Client: My target is an HPr domain-containing protein from Eubacteriales: MRSCKVQVKNPTGLHLRPAGNLCKEALKYKSMVTFNFNGGTANAKSVLSVLGACVKCGDEIELVCEGEDEEKALETLTSFIESGLGE

The starting binder is a nanobody: EVQLVESGGGLVQPGGSLTLSCAASGFTVSGLAVAWYRQAPGKKRELVAGILRGGRTVYMDSVKGRFTISRDNAKNSVYLQMNSLRAEDTAVYYCATLLERRRGGRRDLGNELWGQGTLVTVSS

Predicted complex (target, then binder):
């Protein structure tokens, strides 16, 4: 299991488009991909879960990857989030 | 036994309308986030519309203004009203929800619960 704190910089937070982009990237990995925010845990492979977390611009989330490709998943997804999730 | 059952799919002409239903049984859907997804032949499943806790709705850009998601708590159901249908809307439509759990006073991941899908075909 590997984890890293990362700030969401998207102007809309993790709304539909950035949530969808995160989910698509997370689905490429075999590892479980979740994040902790505001006392709860969201599944990054479910757009519905990501939207329900209500992450806003500037919020920090704790990305967690667990599985055989956890290191690559964490590295790639952290970088993707920091770069603005394709926005 | 918990399940979601979609209905209302069918064959419709371009410009036509359909209403899809997502009925929950074995649990109460009010207060849960529910989404409609679709999967066209040869394509990945994509989110179409969602109704979140508190009632906020979200839509993908291509359906905004044409599709409306709503919830009827008395019928324990969620609906997708699809208007001005186009050939590119042809797909199997699924509804899904997350069954949330609390553990140690914090909200935790639940399992995604999916329906079996209902086919919508938009063709002349």

Where do they meet?

Consultant: On a helical patch and the neighboring strands. Numbering each chain sequentially, binder A33, A35, L47, L52 and L98 cover the target's helical V47, L48, S49 and L51. In CDR3, L109 lies against target strand residues T34 and T41 to N43, while R106 and E112 hydrogen-bond to target T41 and S46, respectively. All structures and binding effects here are computed, not measured.

Client: What comes of L to H at position 98 with L to S at position 109, both in CDR3?

Consultant: Predicted binding is reduced. The leucines cover target L48, S49 and the strands, and the variant has no reliable pose. Losing nonpolar surface is a plausible cause, but neither change can be singled out.

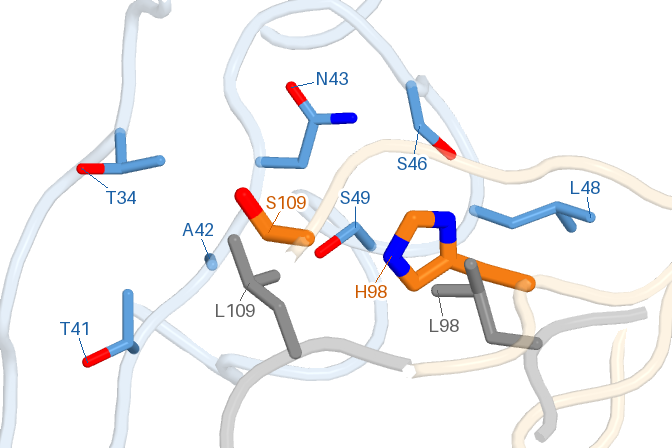
L to H at position 98 and L to S at position 109 near target T41, N43 and L48, with old side chains gray, new ones orange and target residues blue. Dashes in these pictures mark polar contacts in a single prediction; a bond that most other predictions lack is treated as absent in the text.

Client: And V to S at position 34 in CDR1, with R to I at position 107 in CDR3?

Consultant: Predicted affinity rises, making this the baseline for further changes. Binder residue 34 grazes target L48 either way, while residue 107 goes from several faint contacts to one with target T41. These contacts don't explain the gain.

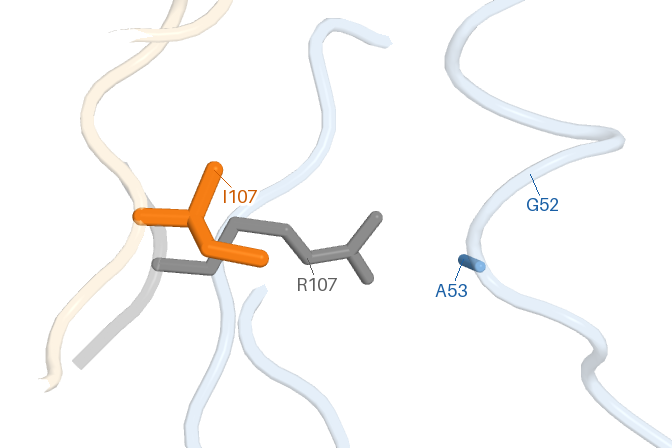
R to I at position 107, with target G52 and A53.

Client: What about L to F at position 109?

Consultant: Predicted binding is essentially unchanged, so L109 stays. Leucine now only skims target T41, A42 and N43, whereas phenylalanine rests against T41. The ring seems to fit without adding much.

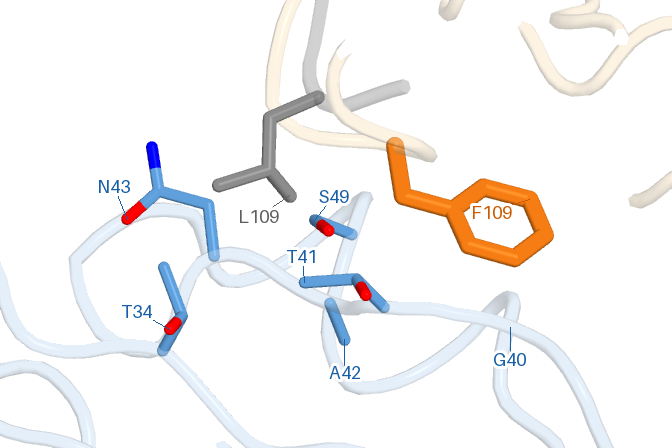
L to F at position 109, with target T41, A42 and N43.

Client: And L to F at position 98?

Consultant: A large predicted loss. Leucine fits against target L48 and S49, but phenylalanine yields no dependable pose. Both are hydrophobic, so shape probably matters here.

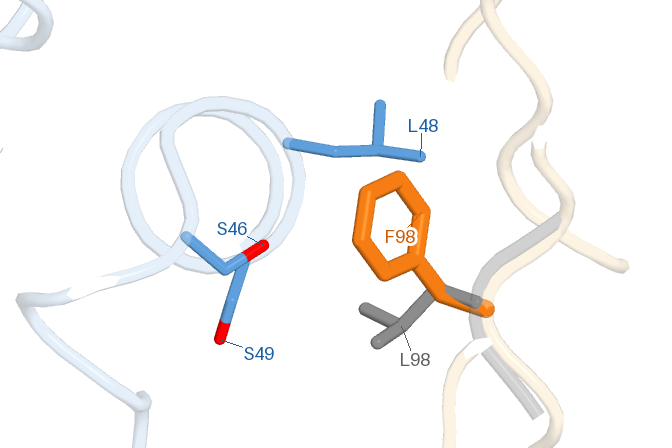
L to F at position 98, overlaid on the earlier pose, with target S46, L48 and S49.

Client: In CDR2, how about V to A at position 58 with Y to V at position 59?

Consultant: Predicted affinity falls. Binder V58 brushes target H15 and L51, and Y59 brushes target L16. Smaller side chains may withdraw that cover, though the variant's placement is too uncertain to tell.

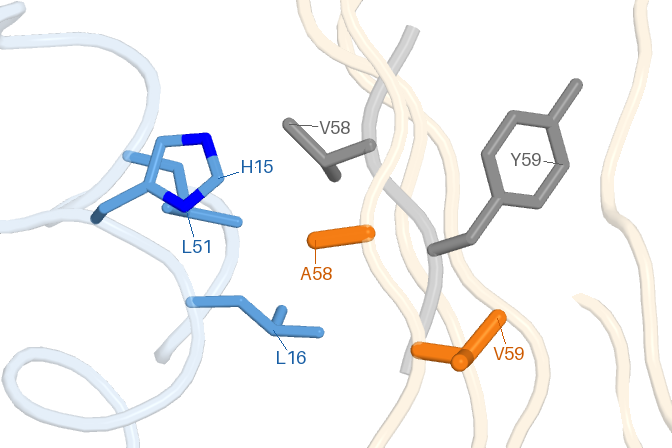
V to A at position 58 and Y to V at position 59, with target H15, L16 and L51.

Client: What does R to L at position 106 do?

Consultant: It leaves predicted binding about the same, and R106 is kept. Arginine's hydrogen bond to target T41 disappears and leucine finds no lasting partner, suggesting that bond contributes little in this baseline.

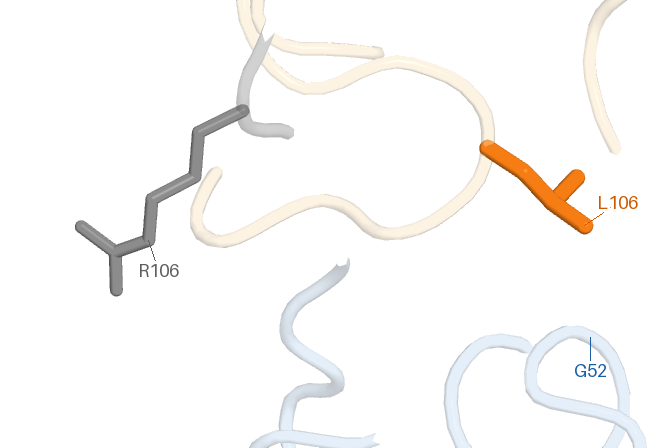
R to L at position 106 near target G52, with the old binder overlaid on the new pose.

Client: And E to P at position 112?

Consultant: Predicted binding is greatly improved, and this becomes the baseline. Glutamate's hydrogen bond to target S46 gives way to a light touch. Binder A33 eases off target L48, but framework Y37 and L47 now press against it, and Y37 hydrogen-bonds to its backbone. Proline restricts the loop and removes a charge, which may let the framework settle around that leucine.

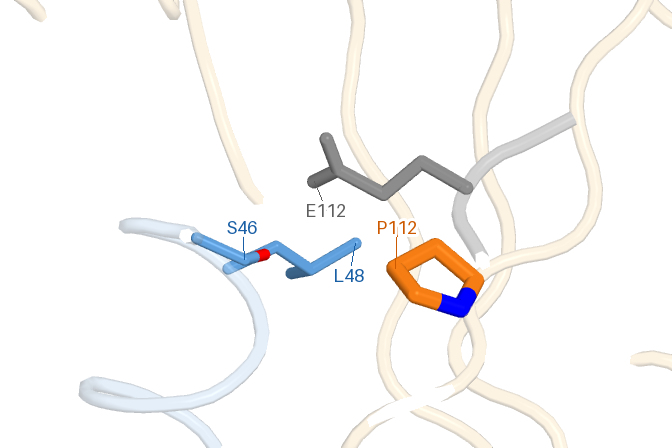
E to P at position 112, with target S46 and L48.

Client: How about A to I at position 33 in CDR1, with L to G at position 98?

Consultant: Predicted affinity falls sharply, and no convincing pose emerges. In the baseline, A33 only grazes target L48, while L98 covers target L48, S49 and G52. Glycine probably leaves a gap, though the bulkier isoleucine may also contribute.

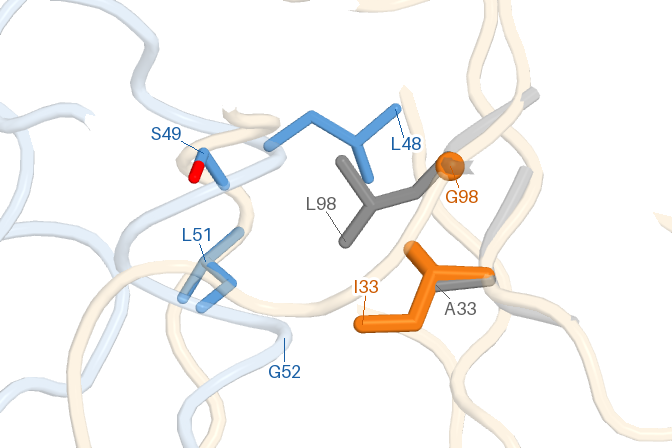
A to I at position 33 and L to G at position 98, overlaid on the earlier pose, with target L48, S49 and G52.

Client: What of A to P at position 33 with I to Y at position 107?

Consultant: The pair brings a predicted loss. Proline lightly touches target L48, as alanine does, and also G52. Binder L52 gains packing against target L51, but residue 107 loses its backbone hydrogen bonds to target G39 and T41. Either change could be responsible.

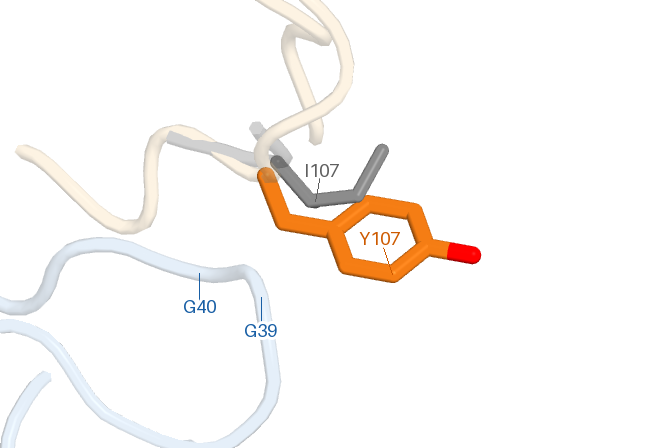
I to Y at position 107, with target G39 and G40.

Client: And R to S at position 106?

Consultant: Predicted binding is reduced. In this baseline arginine lies along target N36 and G39; serine scarcely reaches G39, although binder L52 gains contact with target L51. Since leucine is tolerated in an earlier baseline, side-chain size may matter more than charge.

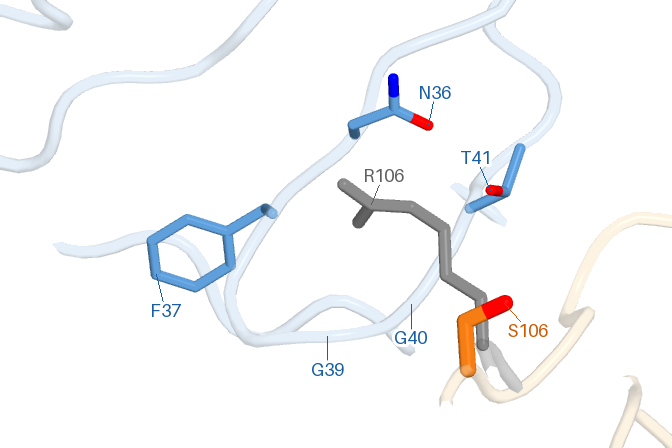
R to S at position 106, with target N36, G39 and T41.

Client: What about L to F at position 52 in CDR2, with L to G at position 98?

Consultant: The predicted loss is large. Baseline L52 just brushes target L51, while L98 sits firmly on the helix, and the variant cannot be placed reliably. Both variants with G98 fare badly, which points to that change without isolating it.

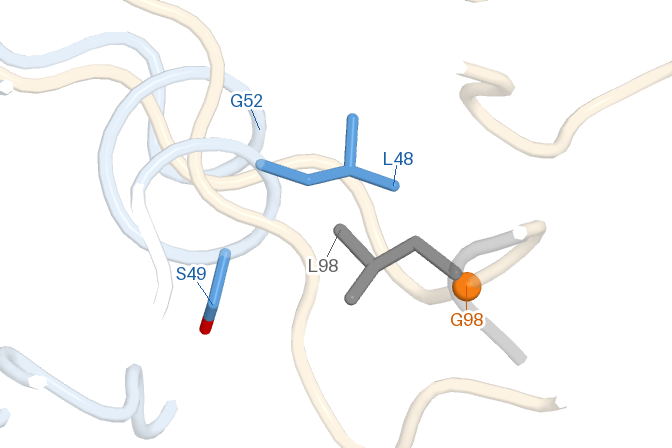
L to G at position 98, overlaid on the earlier pose, with target L48, S49 and G52.

Client: And G to T at position 110, in CDR3?

Consultant: A predicted gain, carried forward as the baseline. Glycine only skims the target, whereas threonine nestles against target T41, A42 and N43 and hydrogen-bonds through its backbone to N43. Binder L52 also closes onto target L51. Threonine's branched side chain favors an extended backbone, which may suit lying beside a strand.

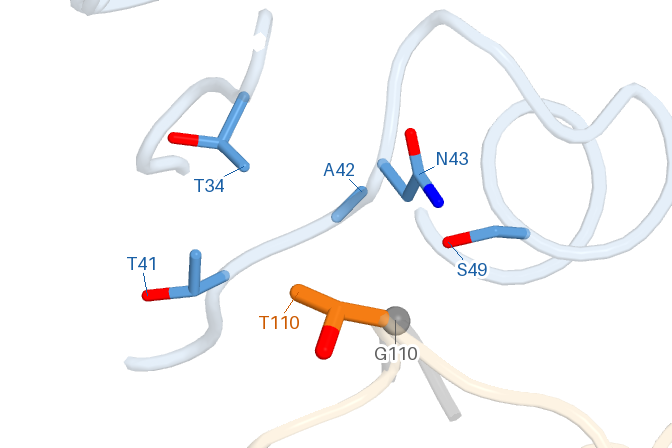
G to T at position 110, with target T41, A42 and N43.

Client: How does D to S at position 108, in the same loop, fare?

Consultant: Predicted affinity falls. Both residues make only slight contact with target T41, but binder L98 loses its packing against target G52. The effect may be indirect, through loop shape.

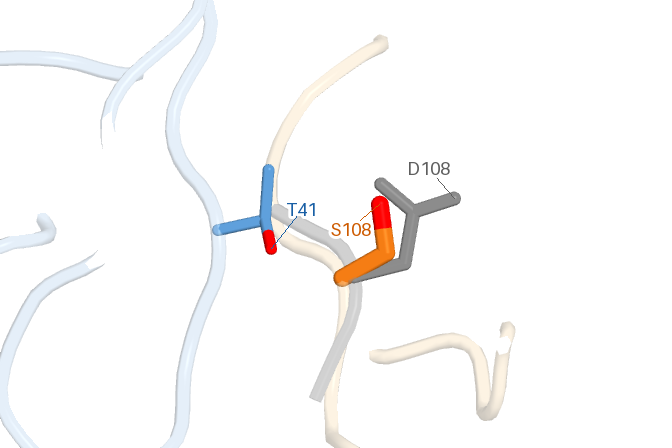
D to S at position 108, with target T41.

Client: What about I to Y at position 107 alone?

Consultant: Predicted binding is reduced. Both residues form backbone hydrogen bonds with target G39 and T41, so the contacts leave the preference for isoleucine unexplained.

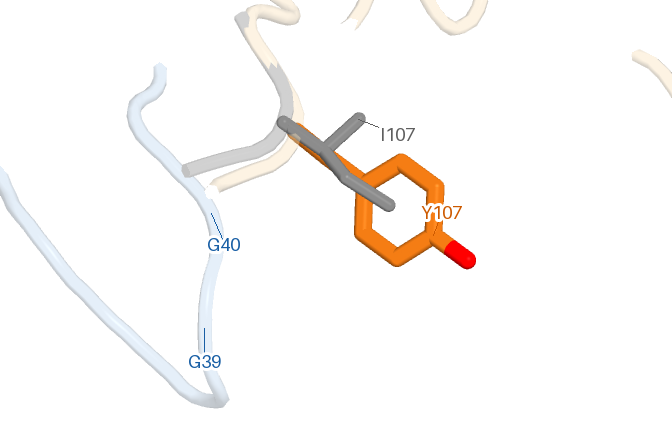
I to Y at position 107, with target G39 and G40.

Client: And L to Y at position 52?

Consultant: Predicted affinity falls steeply. Tyrosine keeps the contact with target L51 and adds target H15, but binder L47 comes off target L48. The larger, more polar ring may push the framework out of position.

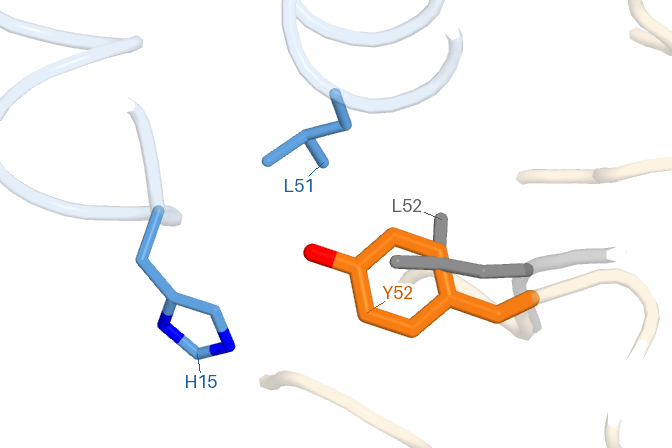
L to Y at position 52, with target H15 and L51.

Client: What happens with T to L at position 110?

Consultant: There is a predicted loss. Leucine keeps the backbone bond to target N43 but packs against only T41 and A42. Binder R106 trades packing against target N36 for a hydrogen bond to T41, and binder L98 loosens from target G52. The more compact threonine seems to fit better.

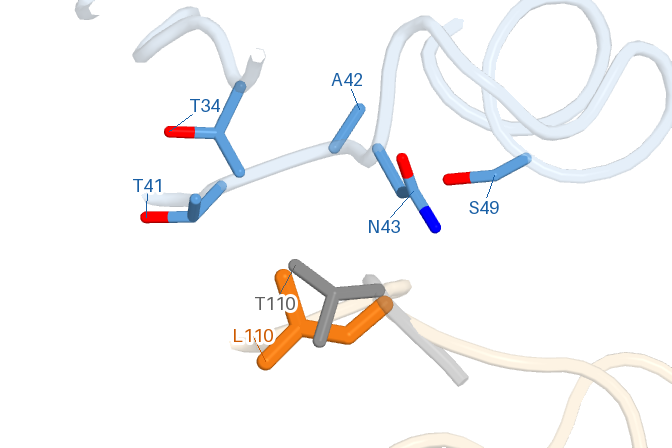
T to L at position 110, with target T41, A42 and N43.

Client: And D to Y at position 108 with T to G at position 110?

Consultant: Predicted binding is reduced. Tyrosine settles against target T41, and binder R106 and L109 gain hydrogen bonds to the strand. However, glycine gives up threonine's packing and its bond to target N43, and binder L98 again loosens from target G52. That fits the earlier preference for T110, though tyrosine's own effect is unknown.

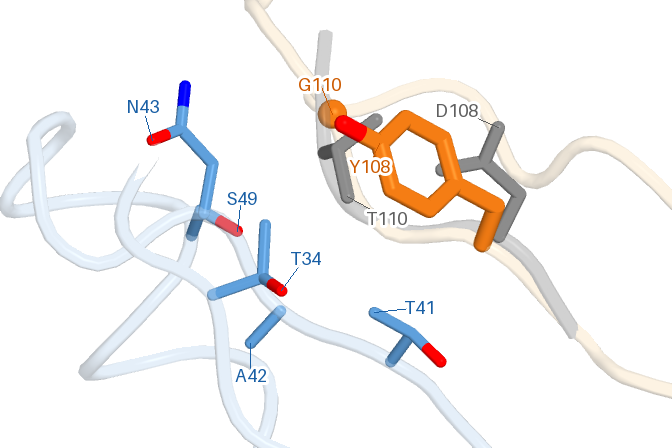
D to Y at position 108 and T to G at position 110, with target T41, A42 and N43.

Client: Which design comes out best overall?

Consultant: The one combining V to S at position 34, R to I at position 107, G to T at position 110 and E to P at position 112. Its predicted binding is greatly improved over the start, with a confidently modelled interface.

Its sequence is: EVQLVESGGGLVQPGGSLTLSCAASGFTVSGLASAWYRQAPGKKRELVAGILRGGRTVYMDSVKGRFTISRDNAKNSVYLQMNSLRAEDTAVYYCATLLERRRGGRIDLTNPLWGQGTLVTVSS

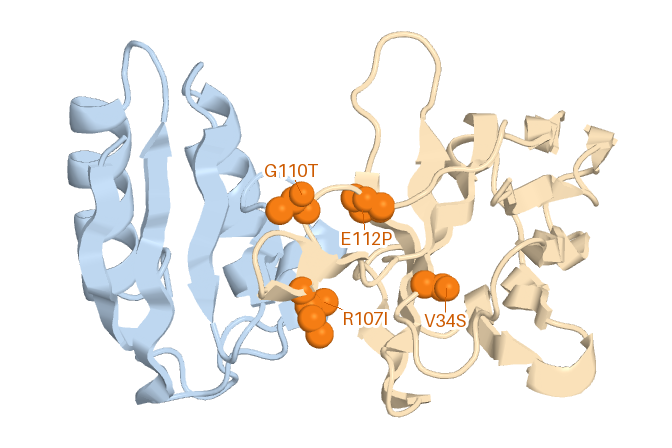
The final complex, with the target pale blue, the binder pale orange and side chains that differ from the start as orange spheres.

Client: So what does this target want from a binder?

Consultant: The predictions favor a close, largely nonpolar wrap around target L48, made by binder A35, Y37, L47, L98 and P112, with Y37 also bonding to its backbone. Proline is strongly preferred over glutamate at 112. Nearby, binder L52 covers target L51, R56 hydrogen-bonds to target H15, and V58 covers target H15 and L16.

Along the target's G39 to N43 stretch, they favor backbone hydrogen bonds from binder I107, L109 and T110, with a compact, branched side chain at 110, a long one at 106 and aspartate retained at 108.

They disfavor phenylalanine at binder position 98, probably glycine there too, and tyrosine at 52 or 107. Extra contacts elsewhere are not expected to help if the fit around the target's helix loosens.